Biochemist: The surface our nanobody covers on small ribosomal subunit protein bS18, from Dictyoglomus turgidum, combines a lysine-rich loop with helical segments bearing basic and hydrophobic side chains.

The target sequence is MSNEKASTKAPKFAYPSKKKYCIFCSEKIDYIDYKNVERLKRFMTEKGKIIPRRISGNCARHQRQLSTAIKRARYMALLPYVVK

The starting nanobody is QVQLQESGGGLVQAGGSLRLSCAASGSFYFLREMGWYRQAPGKQRELVAAIVNGYRKYYANSVKGRFTISRDNAANTVYLQMNSLKPEDTAVYYCNVEAYGEDETKQDYWGQGTQVTVSS

Co-folded model of the target and the binder:
Amino acid sequence: MSNEKASTKAPKFAYPSKKKYCIFCSEKIDYIDYKNVERLKRFMTEKGKIIPRRISGNCARHQRQLSTAIKRARYMALLPYVVK
Amino acid sequence: QVQLQESGGGLVQAGGSLRLSCAASGSFYFLREMGWYRQAPGKQRELVAAIVNGYRKYYANSVKGRFTISRDNAANTVYLQMNSLKPEDTAVYYCNVEAYGEDETKQDYWGQGTQVTVSS
């Protein structure tokens, strides 16, 4: 069975938000609530690691708040710690 | 590697509806974006709709109000509900996934394409 070739050189896609940007800034969120587990999960891998800024596009301020919120949620047993 | 399984295309009369689905499976660190592109004969492939970080939704102007994208984050499956279909929507629809591996490299994956044909 041949391997599927996934790559074609498609034209650059033209919607403005293809670039990474801080979604918290764009939604004007000043505070990241550790109790909002579903929001926090969007920035974690399946193994529980926090997605780095390079991938998420979060600004430094919100990334610090996100990390703090996730650590607090883990301590309160609302989210898992990293799995190996 | 990410594998994509598409379904839901076909032939429908103008004004009708179809629902496309695309399930992503395999080995990945993070699926940042999932969405749908289409290509009609003789035209360039164009964005139809995308969902970013499992949250933010984007639509081409030509489909706003008629198409709805959604994602089941637990199943890594994206859906495109296409209502009020027009002959102009006739195209091959491609699922597209932007994934990251553990080395944090970005890779784009494309489905094989699903024909949607809207008859007048």

Structural biologist: Numbering runs sequentially along each chain, without an antibody scheme. The structures are models, so every effect on binding is a prediction rather than a measurement.

Biochemist: What does F28Y/G54I do to the starting nanobody?

Structural biologist: It is predicted to improve binding greatly and becomes the current lead. In CDR1, F28 only grazes target E46, whereas tyrosine's hydroxyl allows a hydrogen bond to it. In CDR2, G54 hardly reaches target R42, while isoleucine packs against R42, F43 and S56, plausibly filling empty space. Binder N53 also gains a hydrogen bond to the backbone of target Y21. Either mutation could be responsible for the gain.

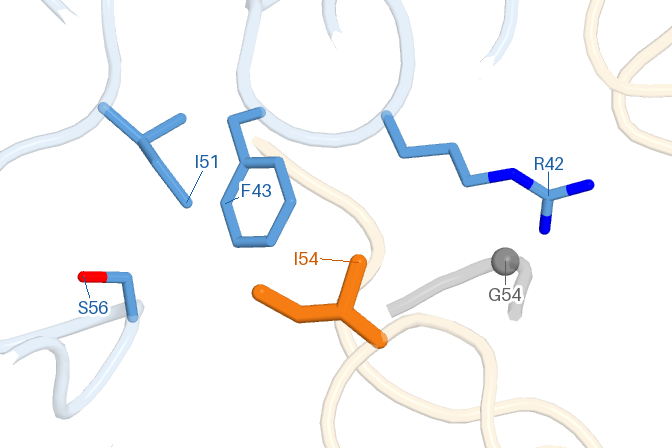
G54I beside target R42, F43 and S56, with the old binder overlaid on the new pose: old side chain gray, new orange, target residues blue. The close-ups each come from a single predicted structure, whose polar contacts are dashed; the text goes by what most predictions agree on, which may be fewer bonds.

Biochemist: How about I54Y with two CDR3 mutations, Y100M/D108Q?

Structural biologist: This design is expected to reduce affinity sharply, and it has no reliable placement on the target. Tyrosine may be too bulky for I54's site, methionine cannot reproduce Y100's hydrogen bond to target K20, and glutamine lacks the charge for D108's salt bridge to target K12. Any of these could matter.

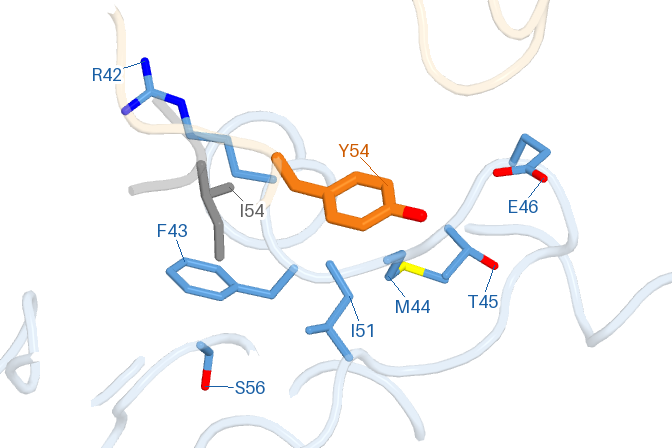
I54Y with target R42, F43, I51 and S56.

Biochemist: And Y29W/F30Y in CDR1, with E104D in CDR3?

Structural biologist: The modelled interface deteriorates badly. Y29 lies against target T45, P52 and I55, but tryptophan keeps only T45. Tyrosine at 30 hydrogen-bonds to the target's R42 backbone while losing F30's packing on R42, M44 and T45. D104 retains the salt bridge to target R54 but leaves I55. Lost packing seems the likely cost.

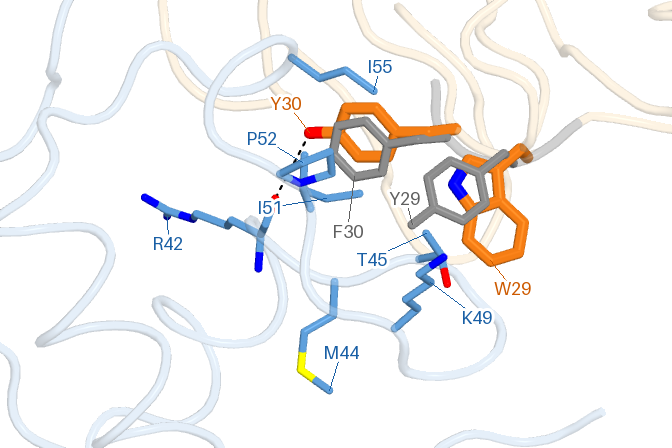
F30Y and Y29W among target R42, M44, T45, P52 and I55.

Biochemist: What about just Y29W/E104D?

Structural biologist: That too is predicted to impair binding severely, with no trustworthy bound arrangement to inspect. A larger ring near target T45 and a shorter acid near R54 appear to suit this lead poorly, even with F30 intact.

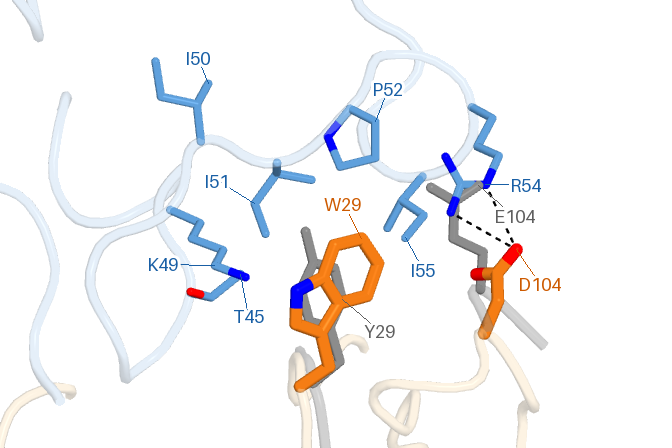
Y29W and E104D with target T45, P52, R54 and I55.

Biochemist: How does Y28K/F30L/D108Q fare?

Structural biologist: It is predicted to be highly damaging, and its position on the target is uncertain. Lysine could in principle pair with target E46, Y28's partner, but leucine offers less surface than F30 to the patch around target M44 and I51, and D108's charge is removed. Their effects cannot be separated.

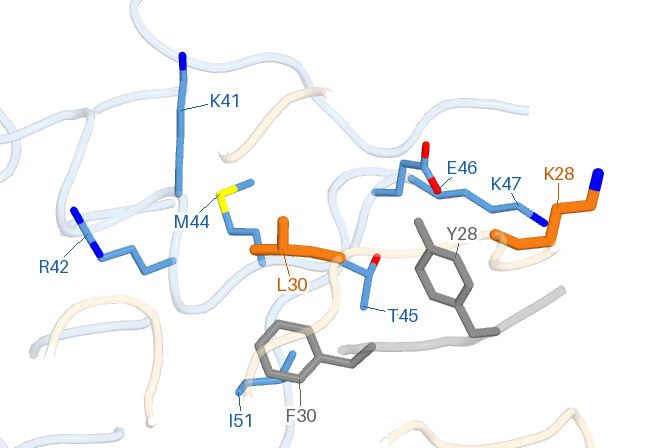
F30L and Y28K overlaid on the lead's pose, near target M44, E46 and I51.

Biochemist: What happens with R32W in CDR1 and Y55F/Y58I in CDR2?

Structural biologist: They are predicted to diminish binding. Tryptophan stays against target K20 but loses R32's packing on I55 and hydrogen bond to its backbone. Phenylalanine keeps target I23, R42 and F43 but gives up Y55's hydrogen bond to E27. Isoleucine, like Y58, rests on target Y15 and P16. The missing polar contacts may explain the decline.

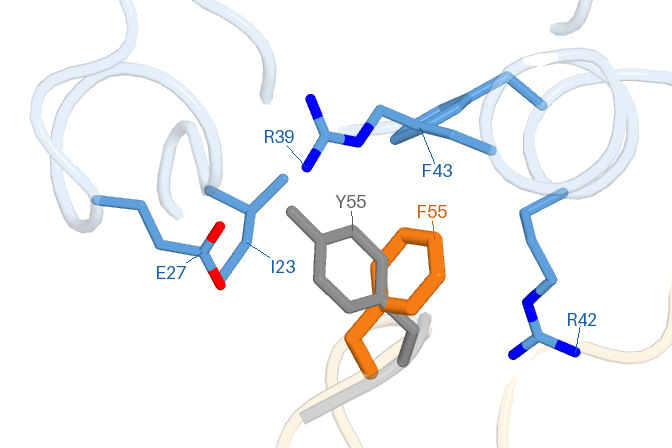
Y55F with target I23, E27, R42 and F43.

Biochemist: And Y58E alone?

Structural biologist: The modelled interface improves, making this the current lead. The nanobody shifts, and tyrosine's packing on target Y15 and P16 gives way to a glancing contact with K18. An acid may suit this lysine-rich loop electrostatically, but the direct contacts do not explain the gain.

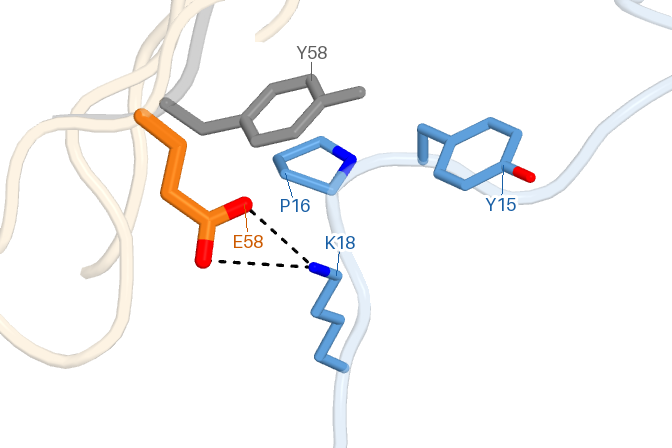
Y58E near target Y15, P16 and K18.

Biochemist: What does F30Y do by itself?

Structural biologist: It is expected to reduce affinity substantially. The ring keeps target I51 and I55 and gains a hydrogen bond to the R42 backbone, but stops packing on R42, M44 and T45. The nanobody moves, and its N53 loses target Y21. I infer that accommodating the hydroxyl displaces more than one hydrogen bond repays.

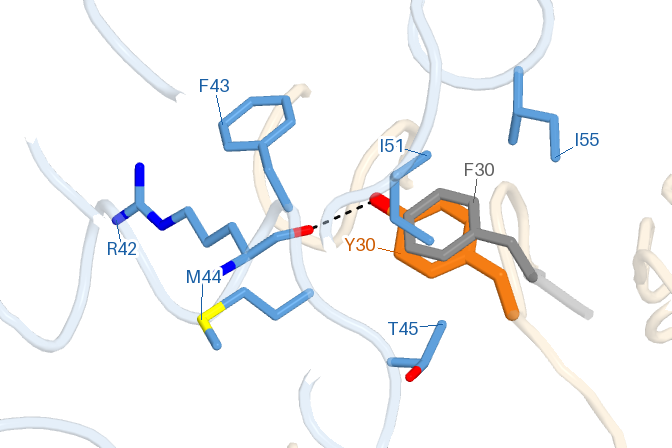
F30Y with target R42, M44, T45, I51 and I55.

Biochemist: How does Y29W/Y55L/E104D compare?

Structural biologist: This design is predicted to boost binding and becomes the current lead. Tryptophan keeps target T45 and trades I55 for P52. Leucine gives up Y55's hydrogen bond to target E27, keeps I23, R42 and F43, and adds R39, perhaps fitting their nonpolar portions better. D104 loses the salt bridge to target R54. Y29W/E104D was predicted to be very damaging earlier, so context matters, but both L55 and E58 distinguish this design from that one.

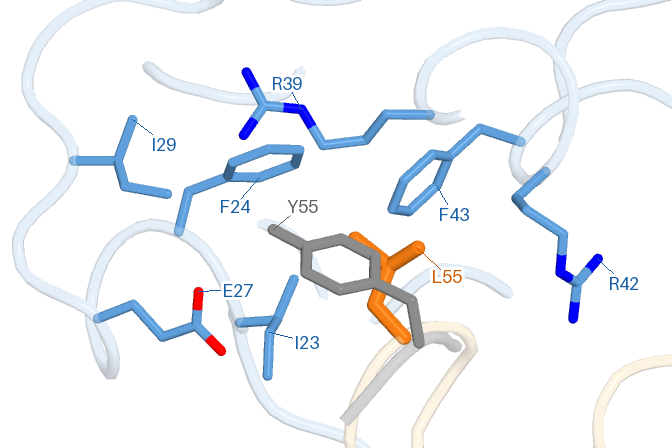
Y55L among target I23, E27, R39, R42 and F43.

Biochemist: What about G101D in CDR3?

Structural biologist: It is predicted to be tolerated, with essentially no change, and is not carried forward. Glycine makes no consistent contact, and aspartate merely brushes target I55, so the charge apparently finds no partner. Framework Y37 and R45 lose their packing on target F13 without evident cost.

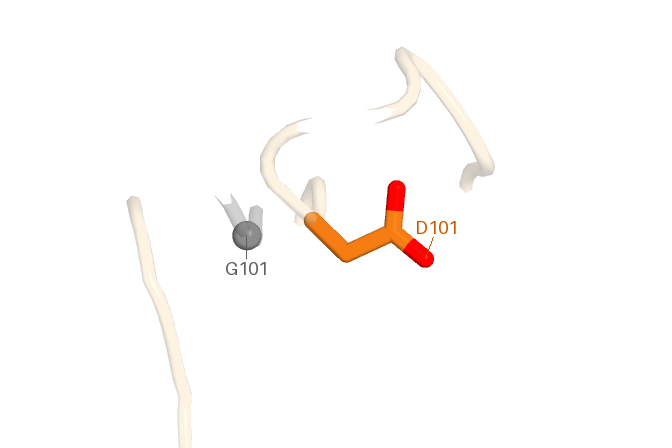
G101D, with no target residue near enough to draw.

Biochemist: And R32K?

Structural biologist: Binding is predicted to be impaired. Lysine preserves the hydrogen bond to the target's I55 backbone, but the packing on K20 and a hydrogen bond to R42 disappear as the nanobody shifts. Charge alone seems insufficient; arginine's reach and broad guanidinium group probably help.

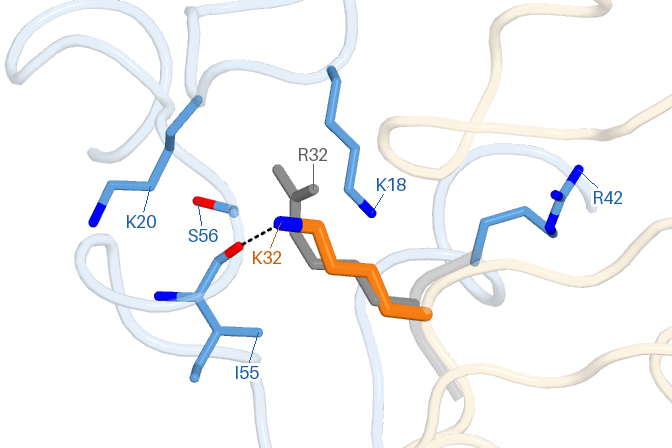
R32K with target K20, R42 and I55.

Biochemist: What comes of Y28E with N53W in CDR2?

Structural biologist: The pair is predicted to diminish binding drastically, and no dependable binding mode emerges. Glutamate would replace Y28's hydrogen bond to target E46 with a like charge, while tryptophan may crowd the place where N53 meets the target's Y21 backbone. Both explanations are tentative.

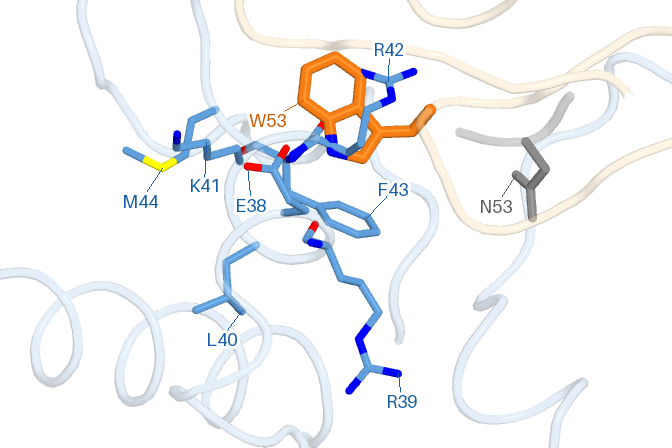
N53W overlaid on the lead's pose, with target R39, R42 and F43.

Biochemist: How about L55M?

Structural biologist: It is expected to reduce affinity. Methionine still touches target I23, R39 and F43 but loses R42, and a new salt bridge from binder E33 to target K18 does not compensate. Leucine's branched shape may fill this site better than a flexible, unbranched chain.

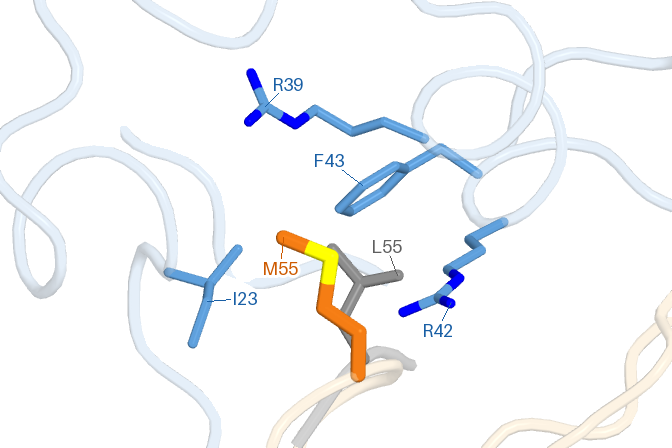
L55M with target I23, R39, R42 and F43.

Biochemist: What of F30Y/L31I in CDR1, with E98D in CDR3?

Structural biologist: The modelled interface deteriorates markedly. Tyrosine again hydrogen-bonds to the target's R42 backbone, and binder N53 again loses target Y21 as the nanobody moves. Isoleucine drops L31's faint contact with R42, and aspartate, perhaps too short, loses E98's salt bridge to target K18. F30Y is suspect from its earlier result, though the others may contribute.

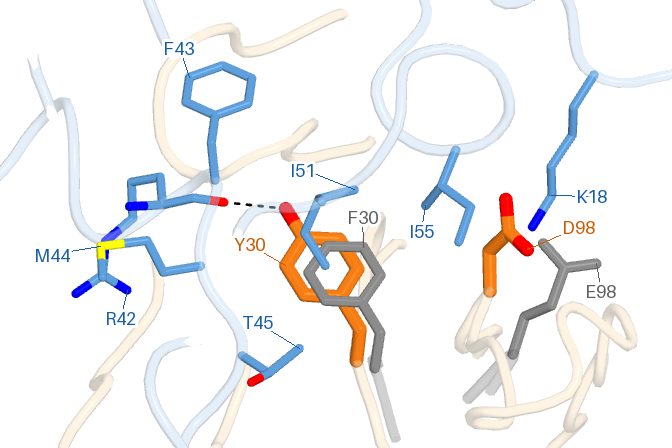
F30Y and E98D with target K18, R42, M44 and I51.

Biochemist: And Y100L?

Structural biologist: A large loss of affinity is expected. Tyrosine spans target K20 and I55, whereas leucine reaches only I55. The nanobody shifts, and its R32 loses both K20 and the hydrogen bond to the I55 backbone. The aromatic ring may therefore support neighbouring contacts as well as its own.

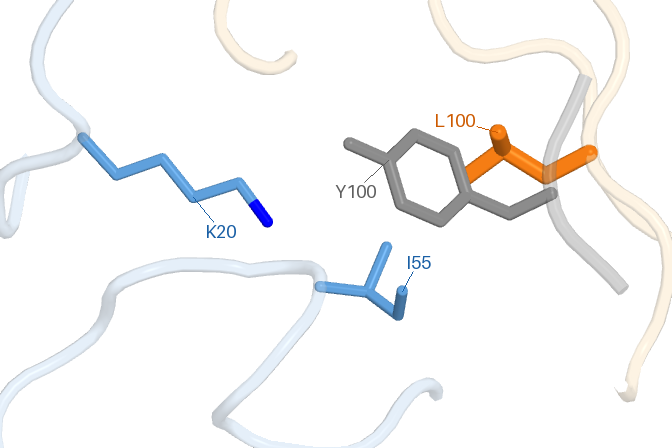
Y100L with target K20 and I55.

Biochemist: What does N53I do?

Structural biologist: It is predicted to be strongly damaging. Isoleucine cannot make asparagine's side-chain hydrogen bonds, and it leaves target Y21 for I23, R42, F43 and S56. That is largely the territory of binder I54 and L55, and I54 loses S56 and its hydrogen bond to R42. The new packing apparently comes at the expense of the loop's alignment.

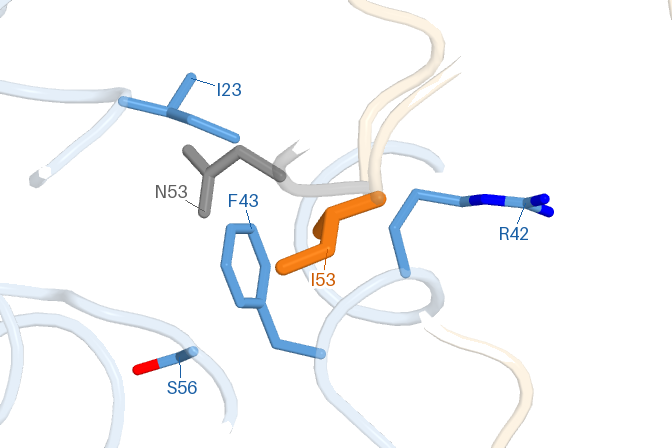
N53I with target I23, R42, F43 and S56, the old binder overlaid on the new pose.

Biochemist: How about F30Y with A99V/G101D in CDR3?

Structural biologist: This is predicted to impair binding heavily, and the model cannot place it with confidence. Neither A99 nor G101 consistently contacts the target, and G101D alone was neutral. Disturbing F30's packing on target R42, M44, I51 and I55 is the likeliest cause, although A99V is never isolated.

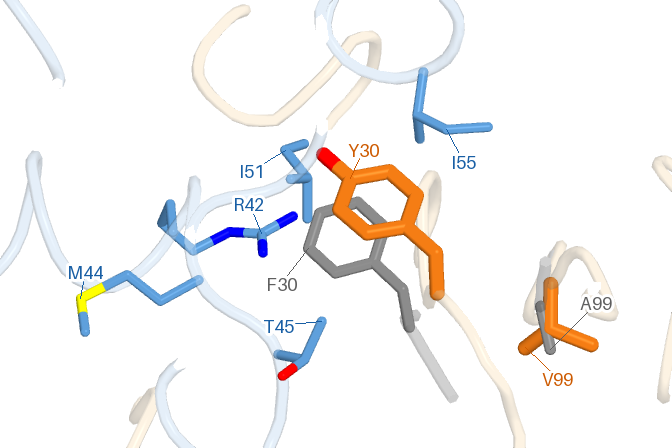
F30Y and A99V overlaid on the lead's pose, near target R42, M44, I51 and I55.

Biochemist: Which design is best overall?

Structural biologist: The one carrying F28Y/Y29W/G54I/Y55L/Y58E/E104D. It is predicted to bind far better than the start, with moderate confidence in its modelled interface.

Its sequence is QVQLQESGGGLVQAGGSLRLSCAASGSYWFLREMGWYRQAPGKQRELVAAIVNILRKEYANSVKGRFTISRDNAANTVYLQMNSLKPEDTAVYYCNVEAYGEDDTKQDYWGQGTQVTVSS

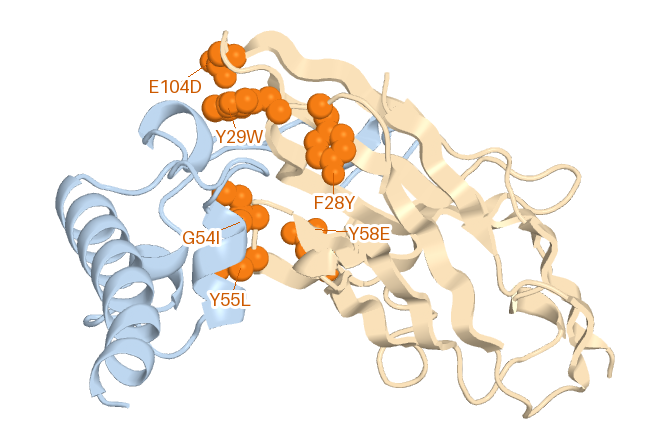
The final complex, target pale blue and binder pale orange, with side chains that differ from the start as orange spheres.

Biochemist: So what does this target want from a binder?

Structural biologist: The predictions favor close nonpolar packing around target R42, framed by specific polar contacts. On the binder, that means phenylalanine at 30 against target M44, I51 and I55, and branched aliphatic residues at 54 and 55 against R42 and F43. They favor asparagine at 53 for the target's Y21 backbone, and arginine at 32 with tyrosine at 100 to span K20 and I55. Glutamate is preferred to tyrosine at 58, for less certain reasons. Y28 facing target E46 and E98 facing K18 also fit, though neither is tested alone, while W29/D104 depends on context.

The models argue against adding a hydroxyl at 30, making 53 hydrophobic, shrinking 100 to leucine, or assuming that R32K and L55M are harmless because they look conservative. A new contact seems a poor bargain when it pulls neighbouring residues off theirs.